The site on this target poses a mixed problem. Part of it is a greasy, aromatic surface built from strands and a helix, where Y74, V79, Y83, F111, Y119, F139 and M142 of the target lie open to a partner. Beside that surface run loops carrying positive charge, at R130, K131 and R138. A binder here has to bury oily side chains and answer those charges at the same time. The target was a DUF4468 domain-containing protein from Nonlabens sp. YIK11, and its sequence was MSVNAQELTEKFTVNSEGVNGQIVIEAEGSAMELYQNAKRHLQDRFVNPDNAILLDMEGETLRYKAFSPTLWTYKAMLVSADYYLGYVMTIDFKDGRMRLTYSNMESRSKFSDGTRAGYDLDQTIKGLYRKNGKITSRFEGMPEAFENYMNLEALIIKSGSQGETKKDDW

The binder was a nanobody, numbered straight along its chain rather than by an antibody scheme. Its three variable loops, CDR1 to CDR3, made most of the contacts. The first parent was DVQLVESGGGLVQPGGSLRLSCAASESIYPIFPYAWYRQGPGEQRELVAVITNAGSTKYADSVKGRFTISRDNAKNMVYLLMSNLRPEDTAVYYCNRDEDDPWGQGTQVTVSS

Predicted structure:
């Protein structure tokens, strides 16, 4: 297979200083081509695109609401919880590039008794760190897990916008 | 670093009630559960009650039905309402969100006639 690996020139970050939620990525194609391909990708991805897509400005902007799968699990003090990201993504298109902006980011939690909560992601992440820069041990990998998801989503969007879905030639 | 200061302890008769308070020096971060522990004379510190950021609670069997934990994130407070107190509830009570964080001074609860 000769599929080119795609890399981000800018990356989202999640660390002790909080969350950086906006990047620009390079992508081959006109704004309209990137938009059309990205829209097709999103429509194929969502079970109900009408509920997920919040804004559709042809050739200019797509905005959608989404949730990640479980990114982190906590077990301590008789408590078990799964954590995941809730967010809005805005994709702005221009010839040769896209700007991706996360907004309304929440650390969402689901507890073993079925209860749920959601809180601002930036404040949640900052609160995991002590003043000496060390992260609370029970959440040690959580910032990286959220960061990895955010950047993987950007790679998926880049690939979808460039028409890198497998084509069947039958 | 978050500092947690316990207060509200005192001397109370059996069957009485007492409300403990835990004041955080910074915002109570939503992701953390908060818990009350206690340590009686010559005993190890034991978990008494926990409350999650979703408001779910769990209790040690010895206090179920008598103690109620609550939290008020806006006021940076965690509470323990203790009812129907017994002599065996006598202990220093501590609050914490993570056993790796420093423990406070605690607040003494003494149940005796």
């Amino acid at each position: 297979m000769s599929v080119n690996a795609q890399e981000l020139t800018e990356k989202f970050t999640v660390n002790s200083e909080g969350v950086n939620g906006q990047i620009v990525i390079e992508a081959e194609g006109s704004a309209m081509e990137l938009y059309q391909n990205a829209k097709r990708h999103l429509q194929d991805r969502f079970v109900n695109p009408d509920n997920a897509i919040l804004l559709d400005m042809e050739g200019e902007t797509l905005r959608y609401k989404a949730f990640s799968p479980t990114l982190w699990t906590y077990k301590a003090m008789l408590v078990s919880a799964d954590y995941y990201l809730g967010y809005v993504m805005t994709i702005d298109f221009k010839d040769g590039r896209m700007r991706l902006t996360y907004s309304n980011m929440e650390s969402r939690s689901k507890f073993s008794d079925g209860t749920r909560a959601g809180y601002d992601l930036d404040q949640t992440i900052k609160g995991l760190y002590r003043k000496n820069g060390k992260i609370t041990s029970r959440f040690e990998g959580m910032p990286e897990a959220f960061e990895n998801y955010m950047n993987l989503e950007a790679l998926i969007i880049k690939s979808g916008s460039q028409g890198e879905t497998k084509k069947d030639d039958w | 670093d978050v500092q947690l200061v316990e207060s509200g302890g005192g001397l109370v008769q059996p069957g009485g009630s007492l409300r403990l308070s835990c004041a955080a020096s910074e915002s109570i971060y939503p992701i953390f559960p908060y818990a009350w522990y206690r340590q009686g004379p010559g005993e190890q510190r034991e978990l008494v009650a926990v409350i999650t950021n979703a408001g779910s609670t769990k209790y040690a069997d010895s206090v179920k039905g008598r103690f109620t934990i609550s939290r008020d994130n806006a006021k940076n407070m965690v509470y323990l309402l203790m009812s129907n107190l017994r002599p065996e509830d006598t202990a220093v009570y501590y609050c914490n969100r993570d056993e790796d964080d420093p423990w406070g001074q605690g607040t003494q609860v003494t149940v005796s006639s």

Every structure and every verdict here was computed by a prediction model; nothing was tested at the bench.

The first variant changed two neighbors in CDR2, N53L/A54M. On the matter of this pair, binding was predicted to suffer. In the parent, binder N53 lay against target F111 and Y119 and gave Y119 a hydrogen bond from its backbone, while A54 sat on F111. In the variant, L53 had no steady partner and M54 had moved to T115. S56 of the binder also lost its hydrogen bond to T115. The larger, oilier pair seems not to have settled on this patch, though the two changes can't be separated. The parent stayed.

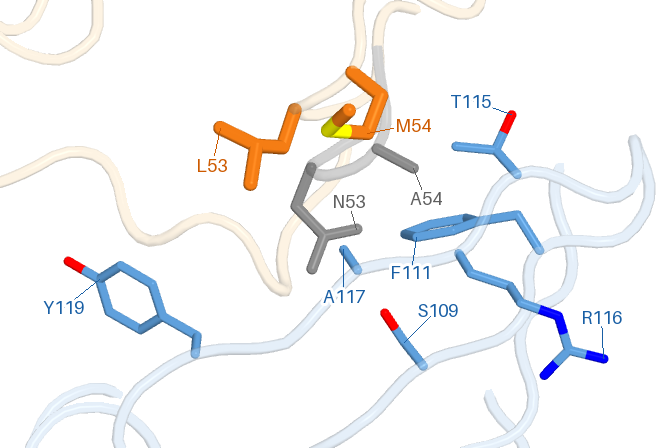
Close-up of N53L/A54M near target residues F111, T115, A117 and Y119, with the old side chains in gray, the new ones in orange and the target in blue. These views use one predicted model apiece and draw its polar contacts as dashes; the description keeps to bonds found in a majority of the models.

Next came Y29L/P30W/N53L, two changes in CDR1 and one in CDR2. It left the predicted hold of the binder on the target, versus the parent, about as it was. L29 still touched target G127, and W30 still touched Y119, as P30 had. L53 this time found F111 and A117, but the backbone hydrogen bond to Y119 was gone, as were binder contacts from D1 to K131 and from D98 to T136. Gains and losses may simply have offset each other. The parent was kept.

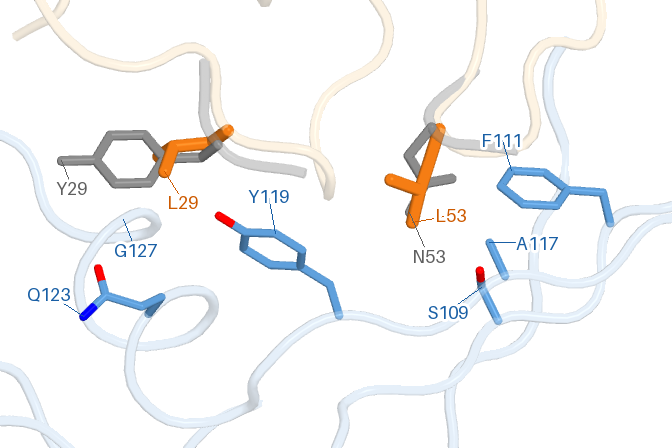
Close-up of Y29L and N53L near target residues F111, A117, Y119 and G127.

The third variant made a single change in CDR2, V50H. Introduced into this binder, it was a large predicted setback for binding. V50 had rested on target V79, one oily side chain against another. With histidine there, the model no longer placed the binder with any confidence, so there were no new contacts to read. A likely reason is that histidine is bulkier and more polar than valine, a poor match for V79. V50 remained.

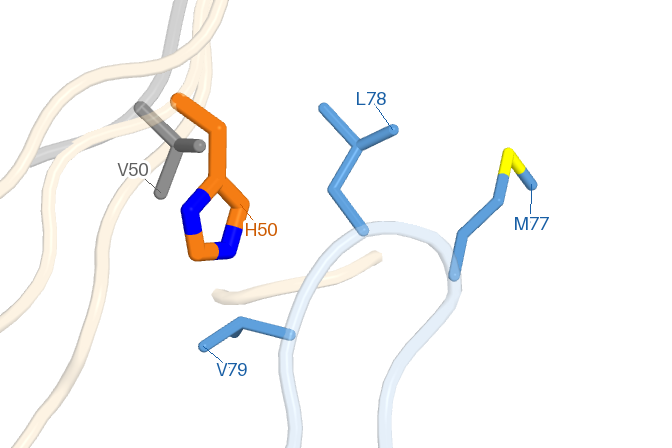
Close-up of V50H near target residues M77, L78 and V79.

Then one change was made in each CDR: Y29V/A54E/D100P. Of the two, the parent and this variant, the better predicted binder was the parent, by a wide margin. Y29 had touched target G127, A54 had sat on F111, and D100 had hydrogen-bonded to S137. None of the replacements could be placed reliably. Proline has no side-chain group to replace the aspartate's hydrogen bond, which may have contributed, but three changes at once leave the blame unassigned. The parent held.

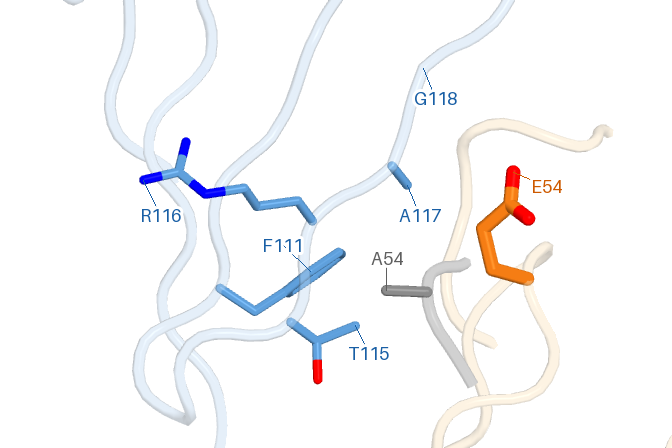
Close-up of A54E near target residues F111, T115 and A117.

The next variant was P30G/A35E/A54P, with two changes in CDR1 and one in CDR2. Against the target, it was predicted to be strongly favorable. G30 gave up most of P30's contact with Y119, but Y29 and I31 of the binder now reached that tyrosine. E35 formed a salt bridge with target R138, where A35 had done little more than graze M77. P54 covered F111 and A117, and Y37 gained a hydrogen bond to R138. Some contacts were lost, including K58's hydrogen bond to the backbone of L78. Pairing a negative glutamate with a positive arginine is a plausible part of the gain, although no variant tested it alone. All three changes were carried forward in the new parent.

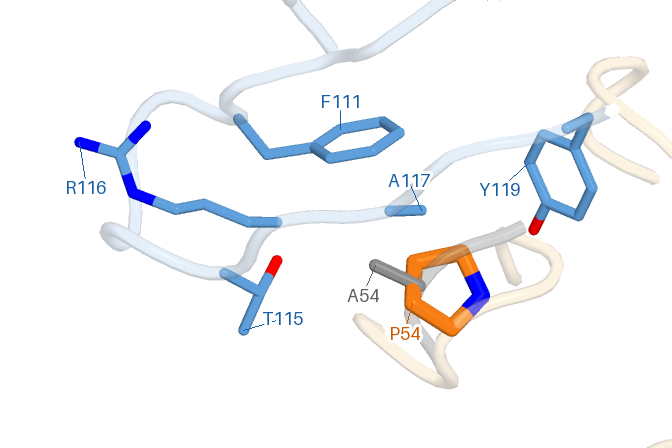
Close-up of A54P near target residues F111, T115, A117 and Y119.

On that parent, the next variant was G30T/V50I. Carrying the pair, the binder was expected to attach less firmly. The contacts hardly explain why: T30 still only brushed Y119, and I50 covered L78 and V79 just as V50 had. Both new side chains are larger than the old, so slight crowding is possible, but that is a guess. Neither change was kept.

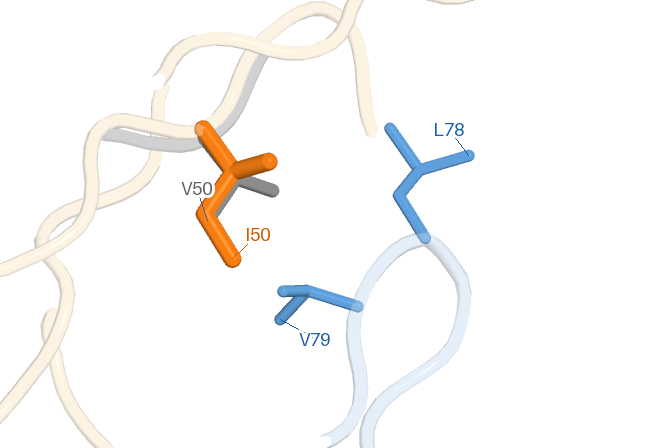
Close-up of V50I near target residues L78 and V79.

The following variant made one change in CDR2, K58N. On this matter, binding was predicted to improve. K58 had been lying against target L78 without a hydrogen bond. N58 kept that packing and added a hydrogen bond to the backbone of L78, while T52 nearby lost its contact with V79. Asparagine is shorter than lysine and uncharged, yet still able to hydrogen-bond, which probably suits this spot. Because this was the only change, the predicted gain belongs to it. N58 joined the parent.

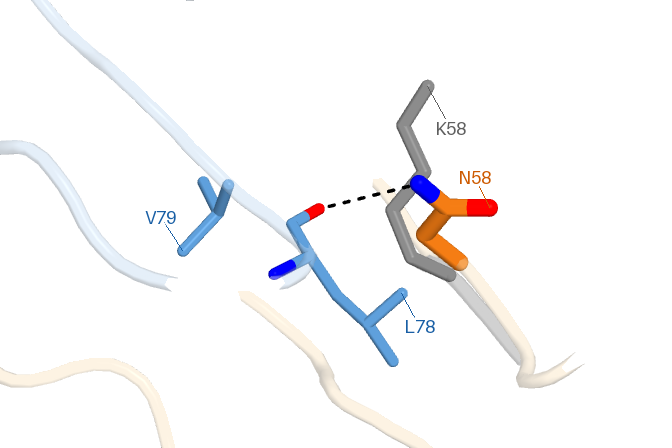
Close-up of K58N near target residues L78 and V79.

Then came P33V in CDR1 with E99D in CDR3. The pair left the predicted hold of the binder on the target, versus the parent, tighter. V33 kept P33's place against target Y74 and V79. D99, one carbon shorter than glutamate, gave up the salt bridge with R138 and merely grazed it. Around them, F32 reached G127, and D98 gained a hydrogen bond to Y74 and packing on F139, while D100 lost its bond to S137. The improvement may lie in this rearrangement of the loops rather than in either new side chain. Both changes entered the parent.

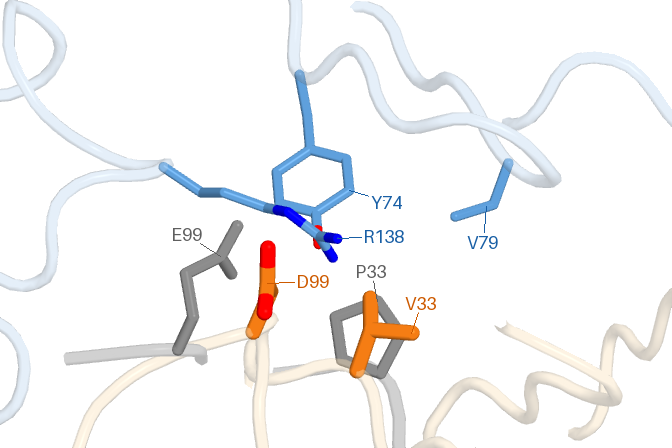
Close-up of P33V and E99D near target residues Y74, V79 and R138.

The next variant was G30F/V33W/D101T. Introduced into this binder, the trio was a large predicted setback for binding. Yet F30 now lay on target Q123, T124 and G127, and W33 reached R138 and F139 as well as Y74 and V79. What disappeared was Y37's hydrogen bond to R138 and D98's contacts with Y74 and F139. The two big aromatics may have displaced those polar contacts, so more surface covered did not mean a better prediction. The parent was unchanged.

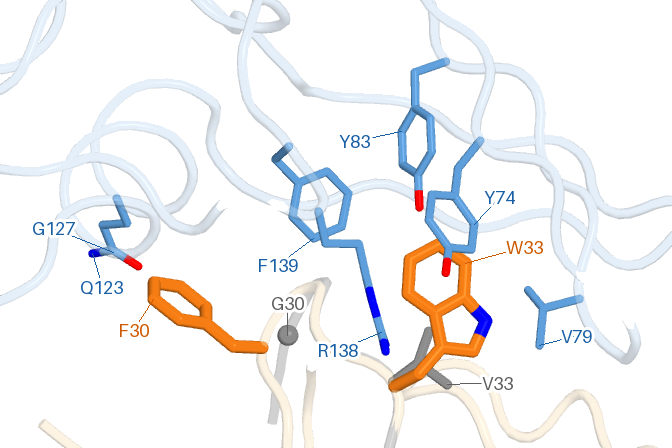
Close-up of G30F and V33W near target residues Y74, V79, G127, R138 and F139.

G30D/N58V/D99S followed, with one change in each CDR. Of the two, the parent and this variant, the better predicted binder was again the parent, and by far. D30 touched Y119 as lightly as G30 had, and S99 only brushed S137 and R138. V58 still packed on L78 but lost the hydrogen bond to its backbone, as expected of a side chain with no polar group. Y37's bond to R138 went too. The loss at 58 fits the earlier gain there, but it can't be held solely responsible. The parent stood.

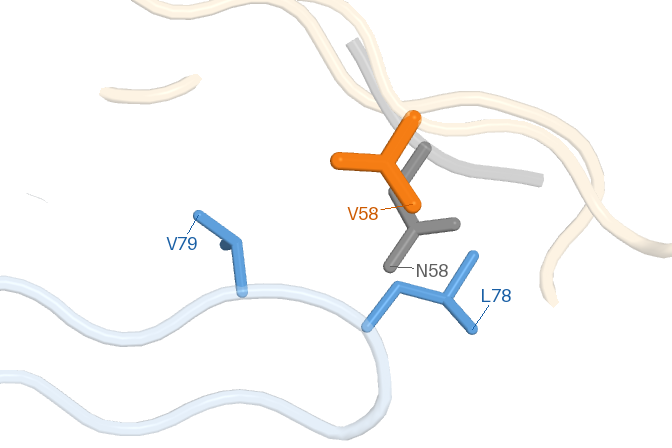
Close-up of N58V near target residues L78 and V79.

A single change in CDR3 came next, D100A. Against the target, it was predicted to be unfavorable. In this parent, D100 made a salt bridge with target R130 and packed on T136; A100 only grazed R130. Alanine carries no charge, so the likeliest reason is the lost attraction to arginine. D100 was retained.

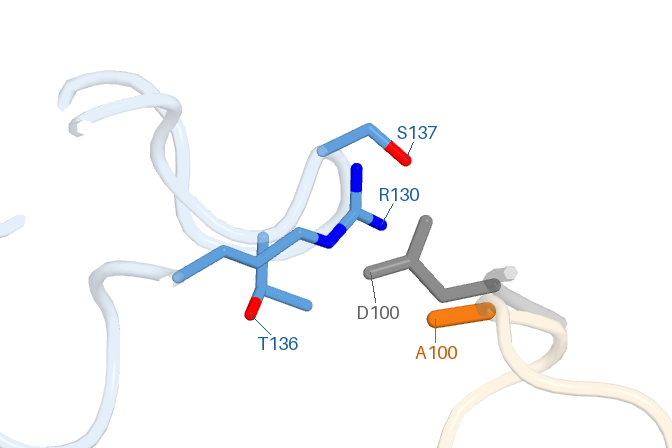
Close-up of D100A near target residues R130, T136 and S137.

The next variant combined F32Y/V33F/D100L. Carrying all three, the binder was expected to attach far less firmly. Y32 made a hydrogen bond to the backbone of target G127 but lost F32's packing on L128 and T136. F33 kept Y74 and V79 and added F111. L100 lost the salt bridge with R130, much as alanine had. That loss probably contributed, though the shares of the other two are unknown. The parent remained.

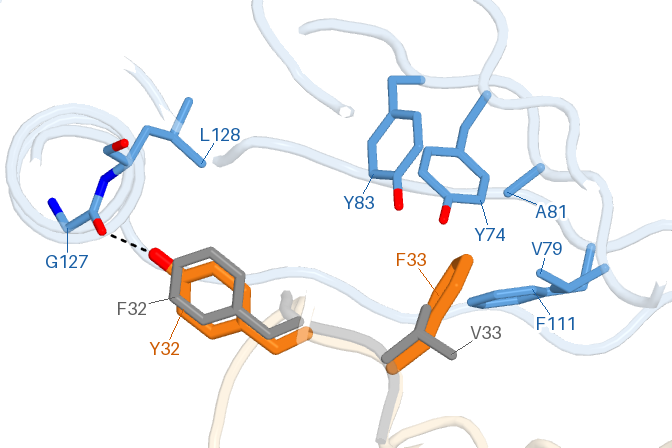
Close-up of F32Y and V33F near target residues Y74, V79, F111, G127 and L128.

I31F/P54Q/D100T came after that, one change per CDR. On the matter of this trio, binding was predicted to suffer badly. The parent's I31 sat among target Y83, T124, F139 and M142, P54 covered F111, T115 and A117, and D100 held R130. The model gave the variant no trustworthy placement, so its new contacts can't be described. Threonine's lack of charge at 100 may be one cause among several. Nothing was carried forward.

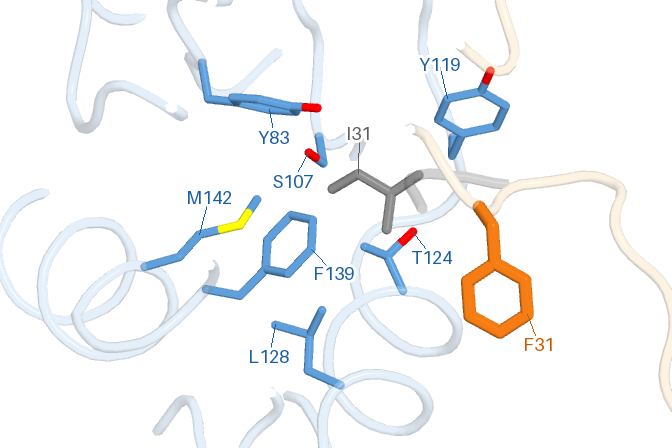
Close-up of I31F, with the variant laid onto the earlier design's pose, near target residues Y83, T124, F139 and M142.

Next was Y59V, alone, at the edge of CDR2. It left the predicted hold of the binder on the target about as it was. Y59 had only skimmed target L78, and V59 did the same. A residue with so little contact probably has little to lose. Y59 stayed in the parent.

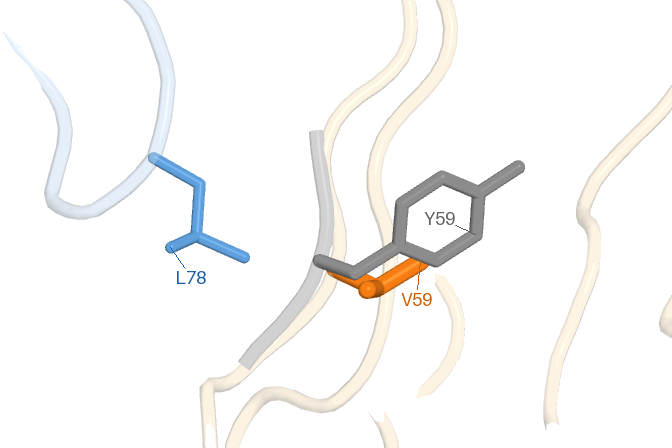
Close-up of Y59V near target residue L78.

Then V50L/D99V paired CDR2 with CDR3. Introduced into this binder, the two were a predicted setback for binding. L50 still covered L78 and V79, and V99 still grazed R138. Elsewhere, V33 lost V79, while D98 traded its hydrogen bond to Y74 for a salt bridge with R130. The contacts don't settle which change mattered. The parent was kept.

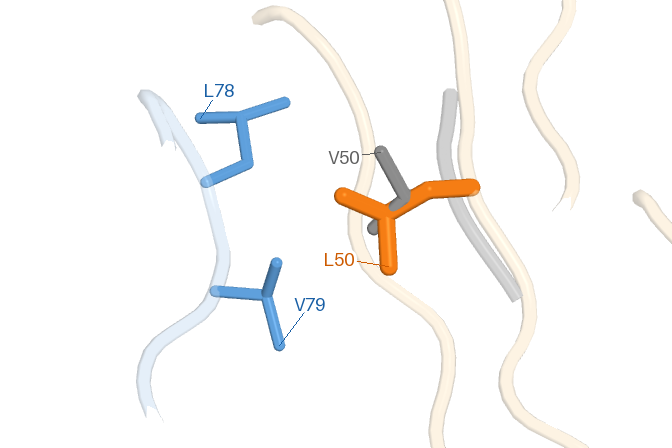
Close-up of V50L near target residues L78 and V79.

I31L/D99Y paired CDR1 with CDR3. Of the two, the parent and this variant, the better predicted binder was the parent, by a large margin. L31 touched the same target residues as I31, while Y99 had no steady partner. Y37 lost its hydrogen bond to R138, and S56 lost its bond to T115. Tyrosine is much bulkier than aspartate and may have disturbed the loop, but that remains an inference. Both changes were dropped.

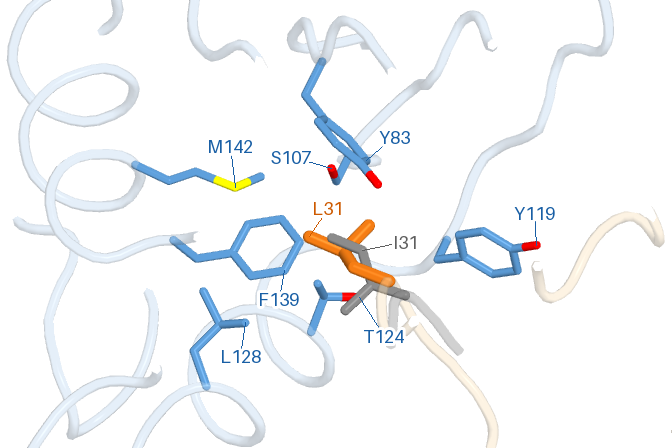
Close-up of I31L near target residues Y83, T124, F139 and M142.

V50W returned to the middle of CDR2 with a single change. Against the target, it was predicted to be strongly unfavorable. W50 kept V79 but lost L78, V33 lost V79, and Y37 lost its hydrogen bond to R138. D98 gained a salt bridge with R130, which evidently did not compensate. Tryptophan is probably too large for the space valine fills. The parent stood.

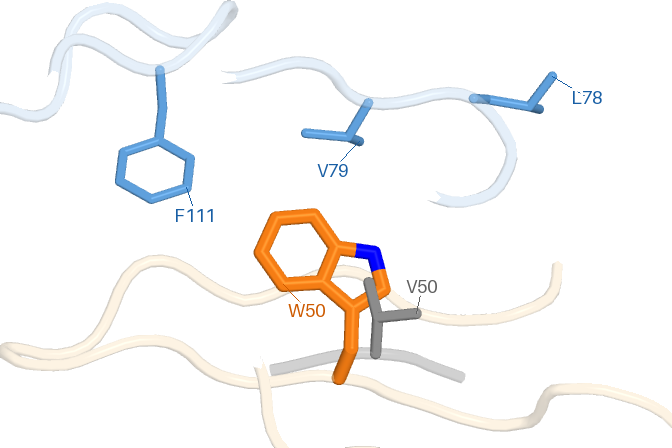
Close-up of V50W near target residues L78, V79 and F111.

The overall best was therefore the parent carrying P30G, P33V, A35E, A54P, K58N and E99D, predicted to bind far better than the starting design: DVQLVESGGGLVQPGGSLRLSCAASESIYGIFVYEWYRQGPGEQRELVAVITNPGSTNYADSVKGRFTISRDNAKNMVYLLMSNLRPEDTAVYYCNRDDDDPWGQGTQVTVSS

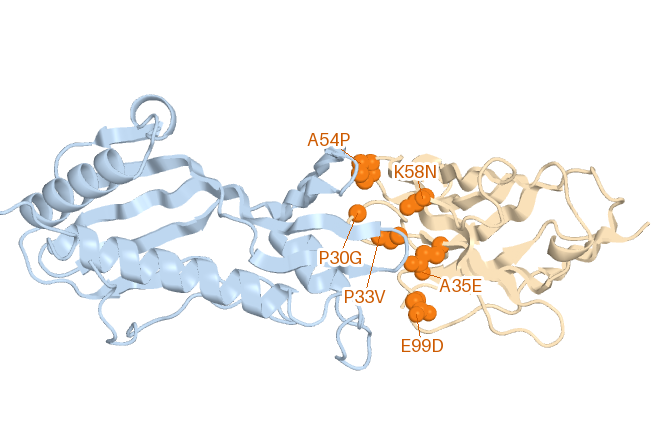
The whole complex, with the target in pale blue, the binder in pale orange and the side chains that differ from the start as orange spheres.

What, then, does this target want from a binder? The predictions favor a compact, oily side chain at 50, against target L78 and V79. Valine was best there: histidine and tryptophan each failed alone, while isoleucine and leucine appeared only in weaker combinations. They favor a negative charge at 100, facing R130, since alanine alone weakened the prediction and every other replacement came in a losing group. At 58 they favor a small polar side chain that can hydrogen-bond to the backbone of L78; asparagine beat lysine outright.

Other lessons are less certain because the changes came together. Glutamate at 35, facing R138, and proline at 54, over F111 and A117, arrived in the most successful group. Valine at 33 and aspartate at 99 arrived as a pair, and larger aromatics at 33 appeared only in losing groups. Isoleucine at 31 filled the oily pocket by Y83 and M142, and neither substitute came in a successful variant. Position 59 tolerated change. Above all, the predictions advise against adding bulk merely to touch more of the target, particularly when it costs the polar contacts to R130, R138 or the backbone of L78.